Interviewer: A proline, unusual in a strand, lies in the site this nanobody is modelled against, on a LysR family transcriptional regulator from Burkholderia.

The target is: MEIPLCMRYRRCEIRACALVEPLAGEGLELGALYQPLAVVCWNDAGGRHEAPLLDPKHHVFRSDADAVRLSIALAKRFIDTKLAAAPMPAG

The starting nanobody is: QVQLVESGGGLVQAGGSLRLSCAASGFTLNILSMNWFRRAPGKEREFVAAIALDNNETFYTDSVQGRFTISRDHAKNTVSLQMNSLRPEDTAVYYCAAVVRELGRYKLYWGQGTRVTVSA

Folding the sequences together gives this model.
Amino acid sequence: MEIPLCMRYRRCEIRACALVEPLAGEGLELGALYQPLAVVCWNDAGGRHEAPLLDPKHHVFRSDADAVRLSIALAKRFIDTKLAAAPMPAG
Amino acid sequence: QVQLVESGGGLVQAGGSLRLSCAASGFTLNILSMNWFRRAPGKEREFVAAIALDNNETFYTDSVQGRFTISRDHAKNTVSLQMNSLRPEDTAVYYCAAVVRELGRYKLYWGQGTRVTVSA
Repeated sequence: MEIPLCMRYRRCEIRACALVEPLAGEGLELGALYQPLAVVCWNDAGGRHEAPLLDPKHHVFRSDADAVRLSIALAKRFIDTKLAAAPMPAG
Repeated sequence: QVQLVESGGGLVQAGGSLRLSCAASGFTLNILSMNWFRRAPGKEREFVAAIALDNNETFYTDSVQGRFTISRDHAKNTVSLQMNSLRPEDTAVYYCAAVVRELGRYKLYWGQGTRVTVSA
């Protein structure tokens, strides 16, 4: 799904996608598989940023909803581990 | 709108090295990242390495960490994958892929692939 599901998380925008993966099994088309893509957007002193995130383990899914769910998880992990420069408020 | 051409594949003995290159052409200003994937015979395509073009941050799958290095070449639209300490399990067709932003949509463009064979 090229059109992202958009949400906000910790002053970032998450754009979660399910991209169609070409099937392995050459010559046999049994339906679409989906690869998760998350794009995290934010602004800081260096300007606007747009970080695309693919699944490092490269899971593929029969359900685009499941790929989107993983995309959201990848984005939240990236924001929490790579972009959080200050402690989060308690709570 | 984006075309990707891989080069540098070939036959190499285990322990050897290869350098793959990927040249991007077309509407390249909207490329957000360049990626390497591979597909071994009978397996699904898997992620190998990526470089984000806004800050040059790099990412690797665990099995290649410390052996492969992705970098941007001096030609701004070219990305390389230096593959060292190659193993027979690295045998695959290697694909370059670009994540591109187009009119509020995201798309993954693929090259045609370059074959890497690592013999024992």

How should we read the results?

Designer: All structures and binding effects here are computed predictions, not measurements. Numbering runs sequentially along each chain, with no antibody scheme. The proline is target P52, initially contacted by binder L32 in CDR1 and V99 in CDR3. Each mutant is made from and compared with the template, the best design so far.

Interviewer: What is the predicted effect of D54->S + N56->G + E57->D on binding?

Designer: Positive, so this becomes the template. All three lie in CDR2. Binder D54 grazes target H49 and E50, and serine grazes only E50. Position 57 shifts its light contact from target F78 and K82 to H49, while 56 has no steady contact either way. Binder E46 gains a salt bridge to target K57 and binder W110 meets target P22, though binder L32 loosens from target E50 and P52. Removing an acid near E50 may ease repulsion, but no substitution is isolated here.

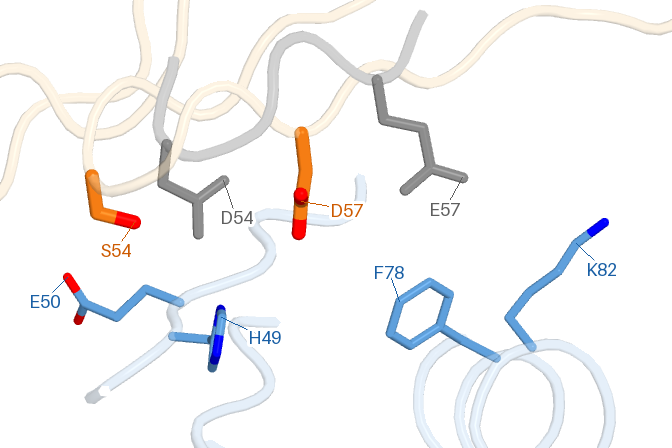
Binder D54->S and E57->D, with old side chains gray, new ones orange, and target H49, E50, F78 and K82 blue. The close-ups each come from a single predicted structure, whose polar contacts are dashed; only those that persist from model to model count as bonds in the text.

Interviewer: Weaker or stronger in the prediction: the binder with L32->H?

Designer: Stronger, and it carries forward. Leucine only brushes target V39, E50 and P52, whereas histidine rests against V39 and hydrogen-bonds to E50. A polar ring plausibly suits this boundary between greasy and charged surface. Binder N55, D57 and F59 also gain contacts with target R48, H49 and A51 respectively, although binder R101 loses its salt bridge to target E50.

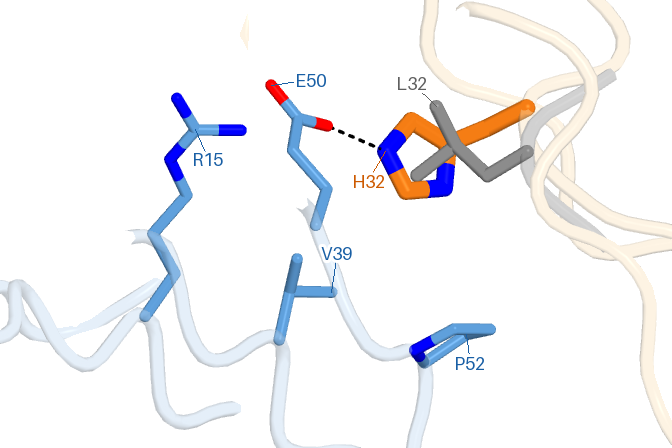
Binder L32->H with target R15, V39, E50 and P52.

Interviewer: Would N55->G + K107->R be worth keeping for binding purposes?

Designer: Yes, predicted binding improves, and both join the template. In CDR2, glycine gives up a hydrogen bond to the backbone of target R48. In CDR3, the lysine lies against target E2, while arginine only skims E2 and L19. Binder A52 does settle onto target P52, perhaps because glycine frees the loop, but the contacts don't clearly explain the gain.

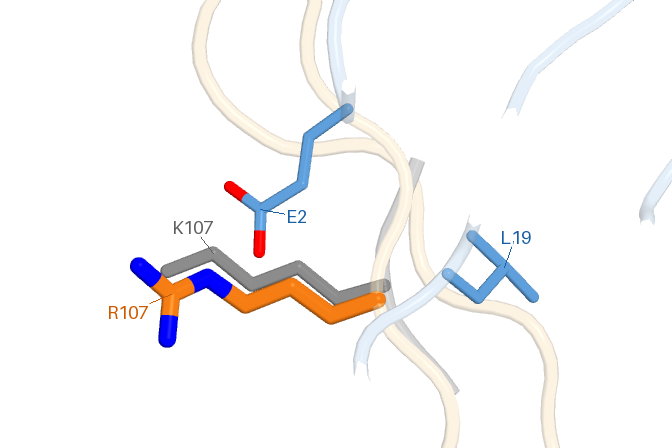
Binder K107->R with target E2 and L19.

Interviewer: Is the binder expected to bind better with S33->D?

Designer: No, far worse. This CDR1 serine sits against target P52, and with aspartate the binder has no reliable placement. A proline ring offers nothing to compensate a buried charge, and the acidic target E50 nearby may add repulsion.

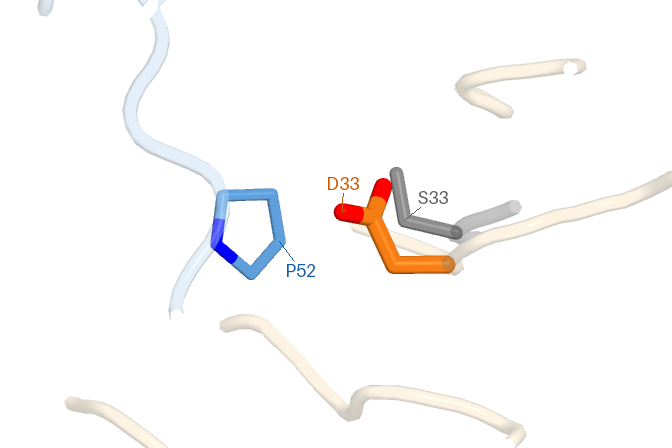
Binder S33->D with target P52.

Interviewer: Is S33->R + R105->Y predicted to strengthen or weaken binding?

Designer: To weaken it greatly. In the template, binder S33 touches target P52 and binder R105, in CDR3, touches target E2. The mutant cannot be placed with confidence. Taken with the aspartate result, this suggests that position 33 has little room for a larger, charged residue, though losing R105 may contribute.

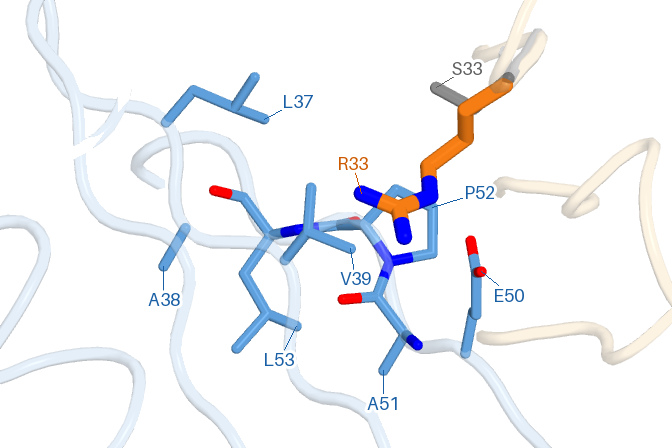
Binder S33->R, laid onto the earlier design's pose, with target L37, A38, V39, E50, A51, P52 and L53.

Interviewer: Should L53->W + E102->L count as a downgrade, an upgrade or a lateral move?

Designer: A predicted upgrade, and the new template. Neither binder position, 53 in CDR2 or 102 in CDR3, holds a steady target contact before or after, so the contacts leave this unexplained.

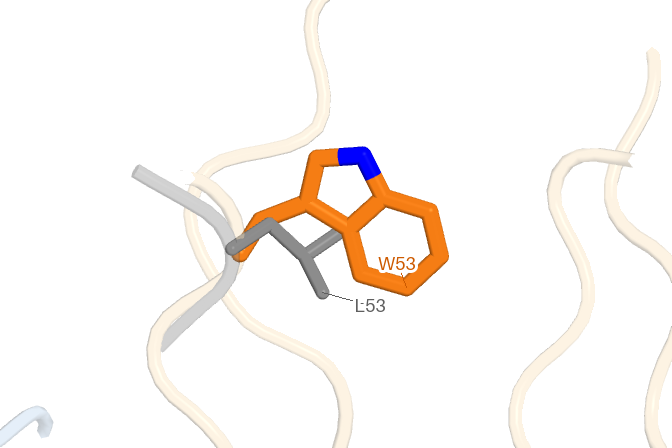
Binder L53->W, with no target residue close enough to draw.

Interviewer: What is the modelled effect of L108->Y on binding?

Designer: Strongly negative. This CDR3 leucine nestles against target L19, P22 and Q35. Tyrosine keeps those contacts and adds hydrogen bonds to target E21 and Q35, but binder W110 loses its own bond to E21. The larger ring may compete with W110 or fit poorly. New hydrogen bonds need not be a net gain, since polar groups must shed water to form them.

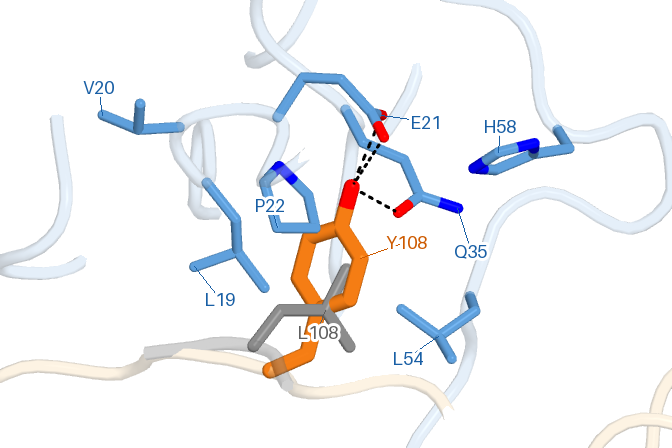
Binder L108->Y with target L19, V20, E21, P22, Q35, L54 and H58.

Interviewer: With H32->M, is computed binding weaker or stronger?

Designer: Weaker. Histidine leans on target V39, while methionine merely grazes target E50 and P52. Binder F59 also loses target P52, binder R105 loses target I3, and binder Y106 loses its backbone hydrogen bond with target E2. The histidine may help seat the whole nanobody.

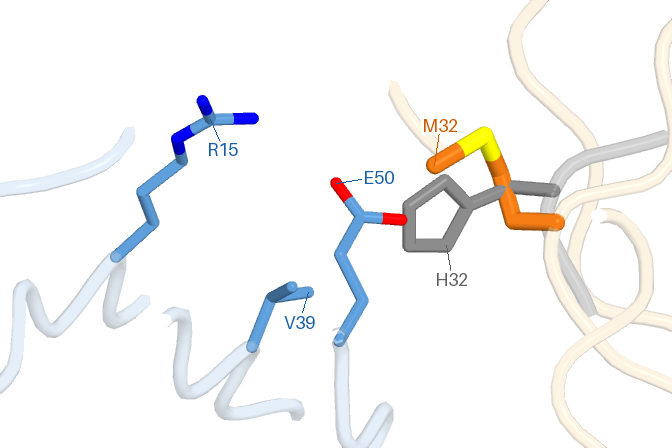
Binder H32->M with target R15, V39 and E50.

Interviewer: If A50->M + R105->T + Y106->I were adopted, would it be worth keeping?

Designer: No, predicted binding declines sharply, and no dependable pose emerges. Binder Y106, in CDR3, normally lies across target P4, C17, L37 and V39, hydrogen-bonds to R15 and pairs backbones with E2. Isoleucine lacks both its ring and its hydroxyl. Threonine cannot make binder R105's salt bridge to target E2, and methionine adds bulk where binder A50, in CDR2, just reaches target P52. Any of these could be responsible.

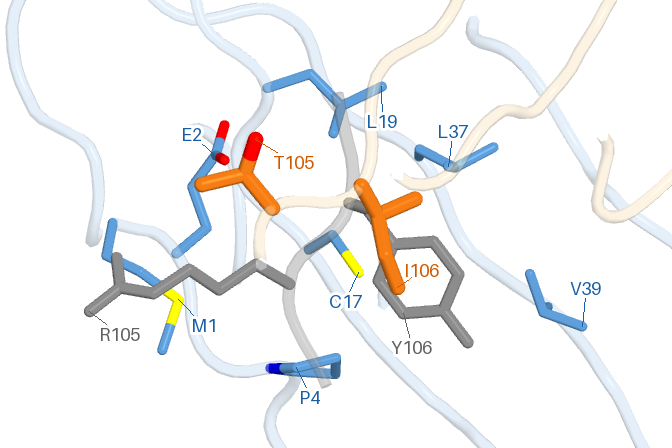
Binder Y106->I and R105->T with target M1, E2, P4, C17, L19, L37 and V39.

Interviewer: Does the prediction show better binding with D57->H?

Designer: No, much worse. Binder D57 lies against target H49 and hydrogen-bonds both to it and to the backbone of target E50. Histidine retains only the bond to H49, and binder L108 slips off target P22 and Q35. A short hydrogen-bond acceptor seems to fit this strand better than a ring.

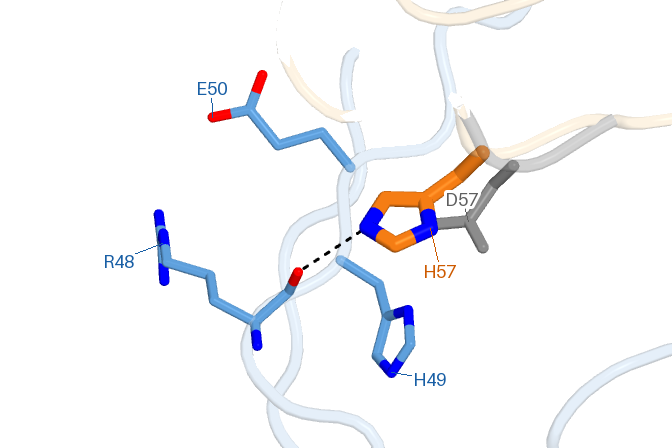
Binder D57->H with target R48, H49 and E50.

Interviewer: Is R105->M expected to strengthen or weaken binding?

Designer: It is expected to weaken it. Arginine forms a salt bridge with target E2 and rests on I3, while methionine hardly reaches E2. A new contact between binder F37 and target H58 doesn't make up the difference. Methionine is also long and flexible, so the charged tip is probably what matters.

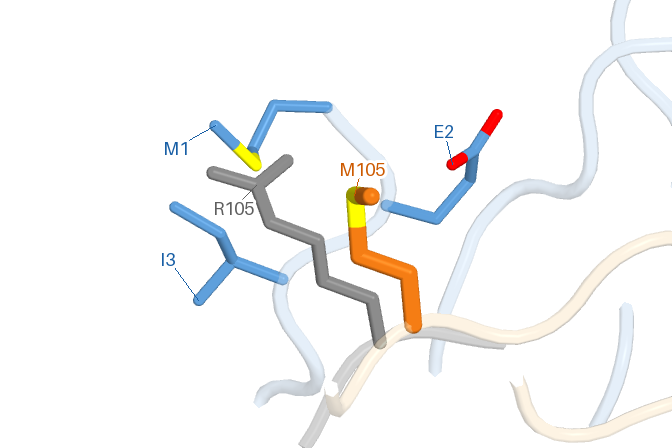
Binder R105->M with target M1, E2 and I3.

Interviewer: Where does A50->I + R105->N + Y106->S stand against the template: upgrade, downgrade or level?

Designer: A large predicted downgrade, with no trustworthy placement. Serine is too small to cover the target's P4, C17, L37 and V39 as tyrosine does, asparagine offers target E2 no charge, and isoleucine may crowd target P52. The same binder positions change together again, so their shares remain unknown.

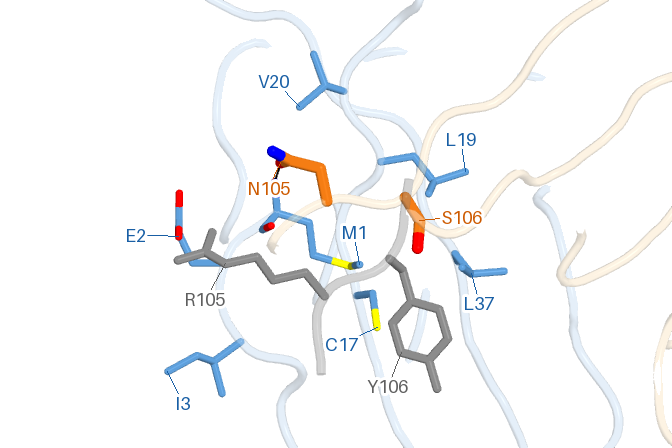
Binder Y106->S and R105->N with target M1, E2, I3, C17, L19, V20 and L37.

Interviewer: What is the computed effect of H32->L + D57->N?

Designer: Negative. Leucine trades target V39 for L37 and P52, while asparagine preserves aspartate's contacts with target H49 and E50. The binder's CDR3 gains contacts along target A18, L19 and V20, but binder R45 loses target H58 and binder F59 loses target P52. The local changes point toward position 32, although the lost charge at 57 could also matter.

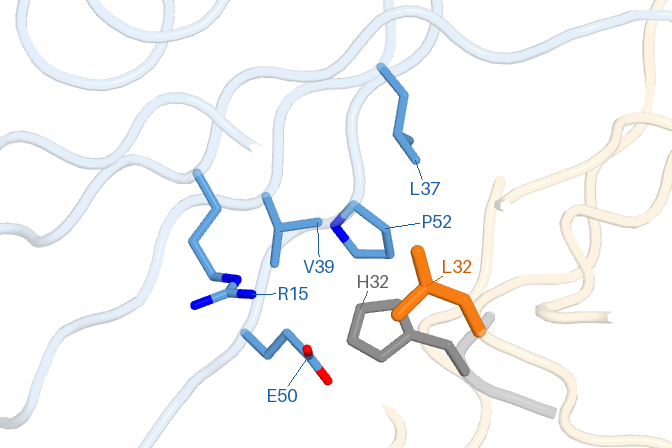
Binder H32->L with target R15, L37, V39, E50 and P52.

Interviewer: Weaker or stronger, as modelled: N35->W + F59->V + R101->Y?

Designer: Far weaker. In CDR1, tryptophan presses on target P52, L53 and L54, where asparagine only brushes P52 and L54. In CDR2, F59 covers target A51, P52 and F78, whereas valine reaches A51 and L53. In CDR3, replacing R101 removes a like charge near target R15, but tyrosine finds no steady partner. Binder D57 gains packing against target E50, yet binder H32, V99 and R105 lose target V39, L54 and I3 respectively. Redistributing bulk around the proline may unseat the other contacts.

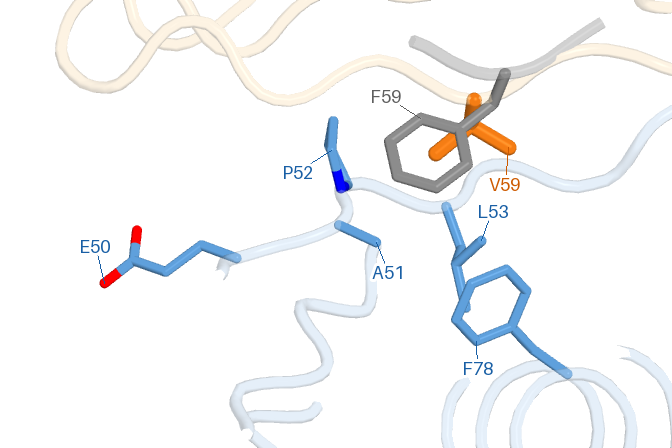
Binder F59->V with target E50, A51, P52, L53 and F78.

Interviewer: For binding purposes, is D57->T + L108->E worth adopting?

Designer: No, predicted binding falls steeply, and the pose becomes uncertain. Glutamate puts a charge where leucine meets target L19, P22 and Q35, near the acidic E21. Threonine may also miss aspartate's hydrogen bonds to target H49 and E50. The two effects can't be separated.

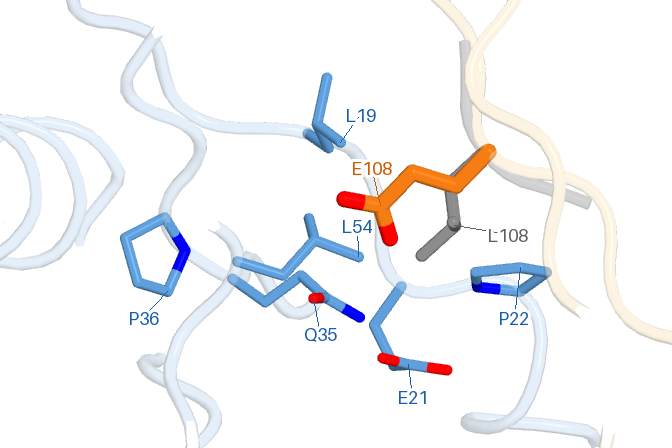
Binder L108->E, laid onto the earlier design's pose, with target L19, E21, P22, Q35, P36 and L54.

Interviewer: Is binding predicted to be better with H32->L + G104->S?

Designer: No, worse. Leucine sits on target P52 instead of V39, while position 104 in CDR3 skims target E2, I3 and P4 with either residue. Serine could restrict the loop, but the result matches the other replacements of binder H32, which all lose V39 and fare worse.

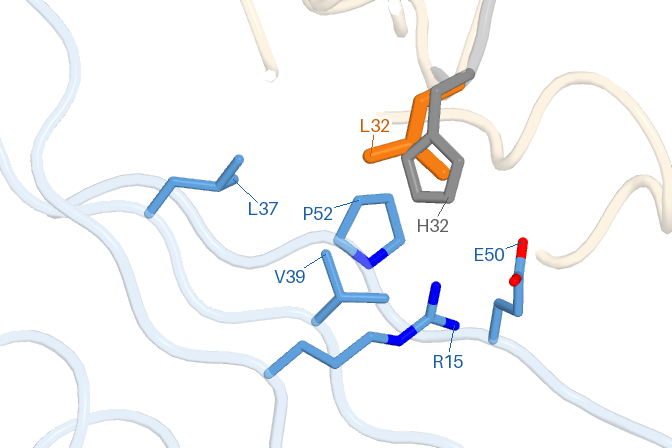
Binder H32->L with target R15, L37, V39, E50 and P52.

Interviewer: Which design comes out best overall?

Designer: The template carrying L32->H + L53->W + D54->S + N55->G + N56->G + E57->D + E102->L + K107->R. Its predicted binding is far better than the starting design's, with moderate confidence in the modelled interface.

Its sequence is: QVQLVESGGGLVQAGGSLRLSCAASGFTLNIHSMNWFRRAPGKEREFVAAIAWSGGDTFYTDSVQGRFTISRDHAKNTVSLQMNSLRPEDTAVYYCAAVVRLLGRYRLYWGQGTRVTVSA

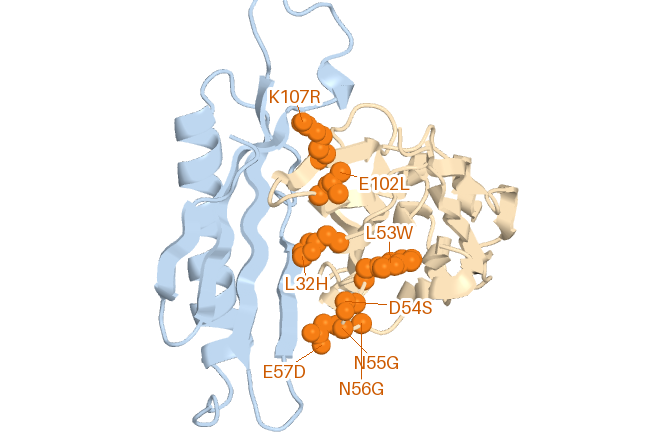
The whole final complex, with the target pale blue, the binder pale orange, and side chains that differ from the start as orange spheres.

Interviewer: What does this target want from a binder?

Designer: Around the target's P52 strand, the predictions favor a small, neutral residue at binder position 33, histidine at 32 against target V39, and aspartate at 57 to bond with target H49 and the E50 backbone. In CDR3, they favor arginine at 105 for target E2 and leucine at 108 for target L19, P22 and Q35. Each preference has support from a single substitution.

Aromatic rings also appear to carry the interface, with binder Y106 over target P4, C17, L37 and V39, and binder F59 over target A51, P52 and F78, though both change only in combined mutants. The binder's framework contributes too: F37, R45, F47 and W110 cover target P22, L23, L54, P56 and H58, and binder D62 pairs with target K82.

The predictions argue against charge at binder position 33, greasy replacements at 32, a neutral residue at 105, histidine at 57, and tyrosine or probably an acid at 108. They favor keeping these patches seated together over adding contacts at one of them while another comes loose.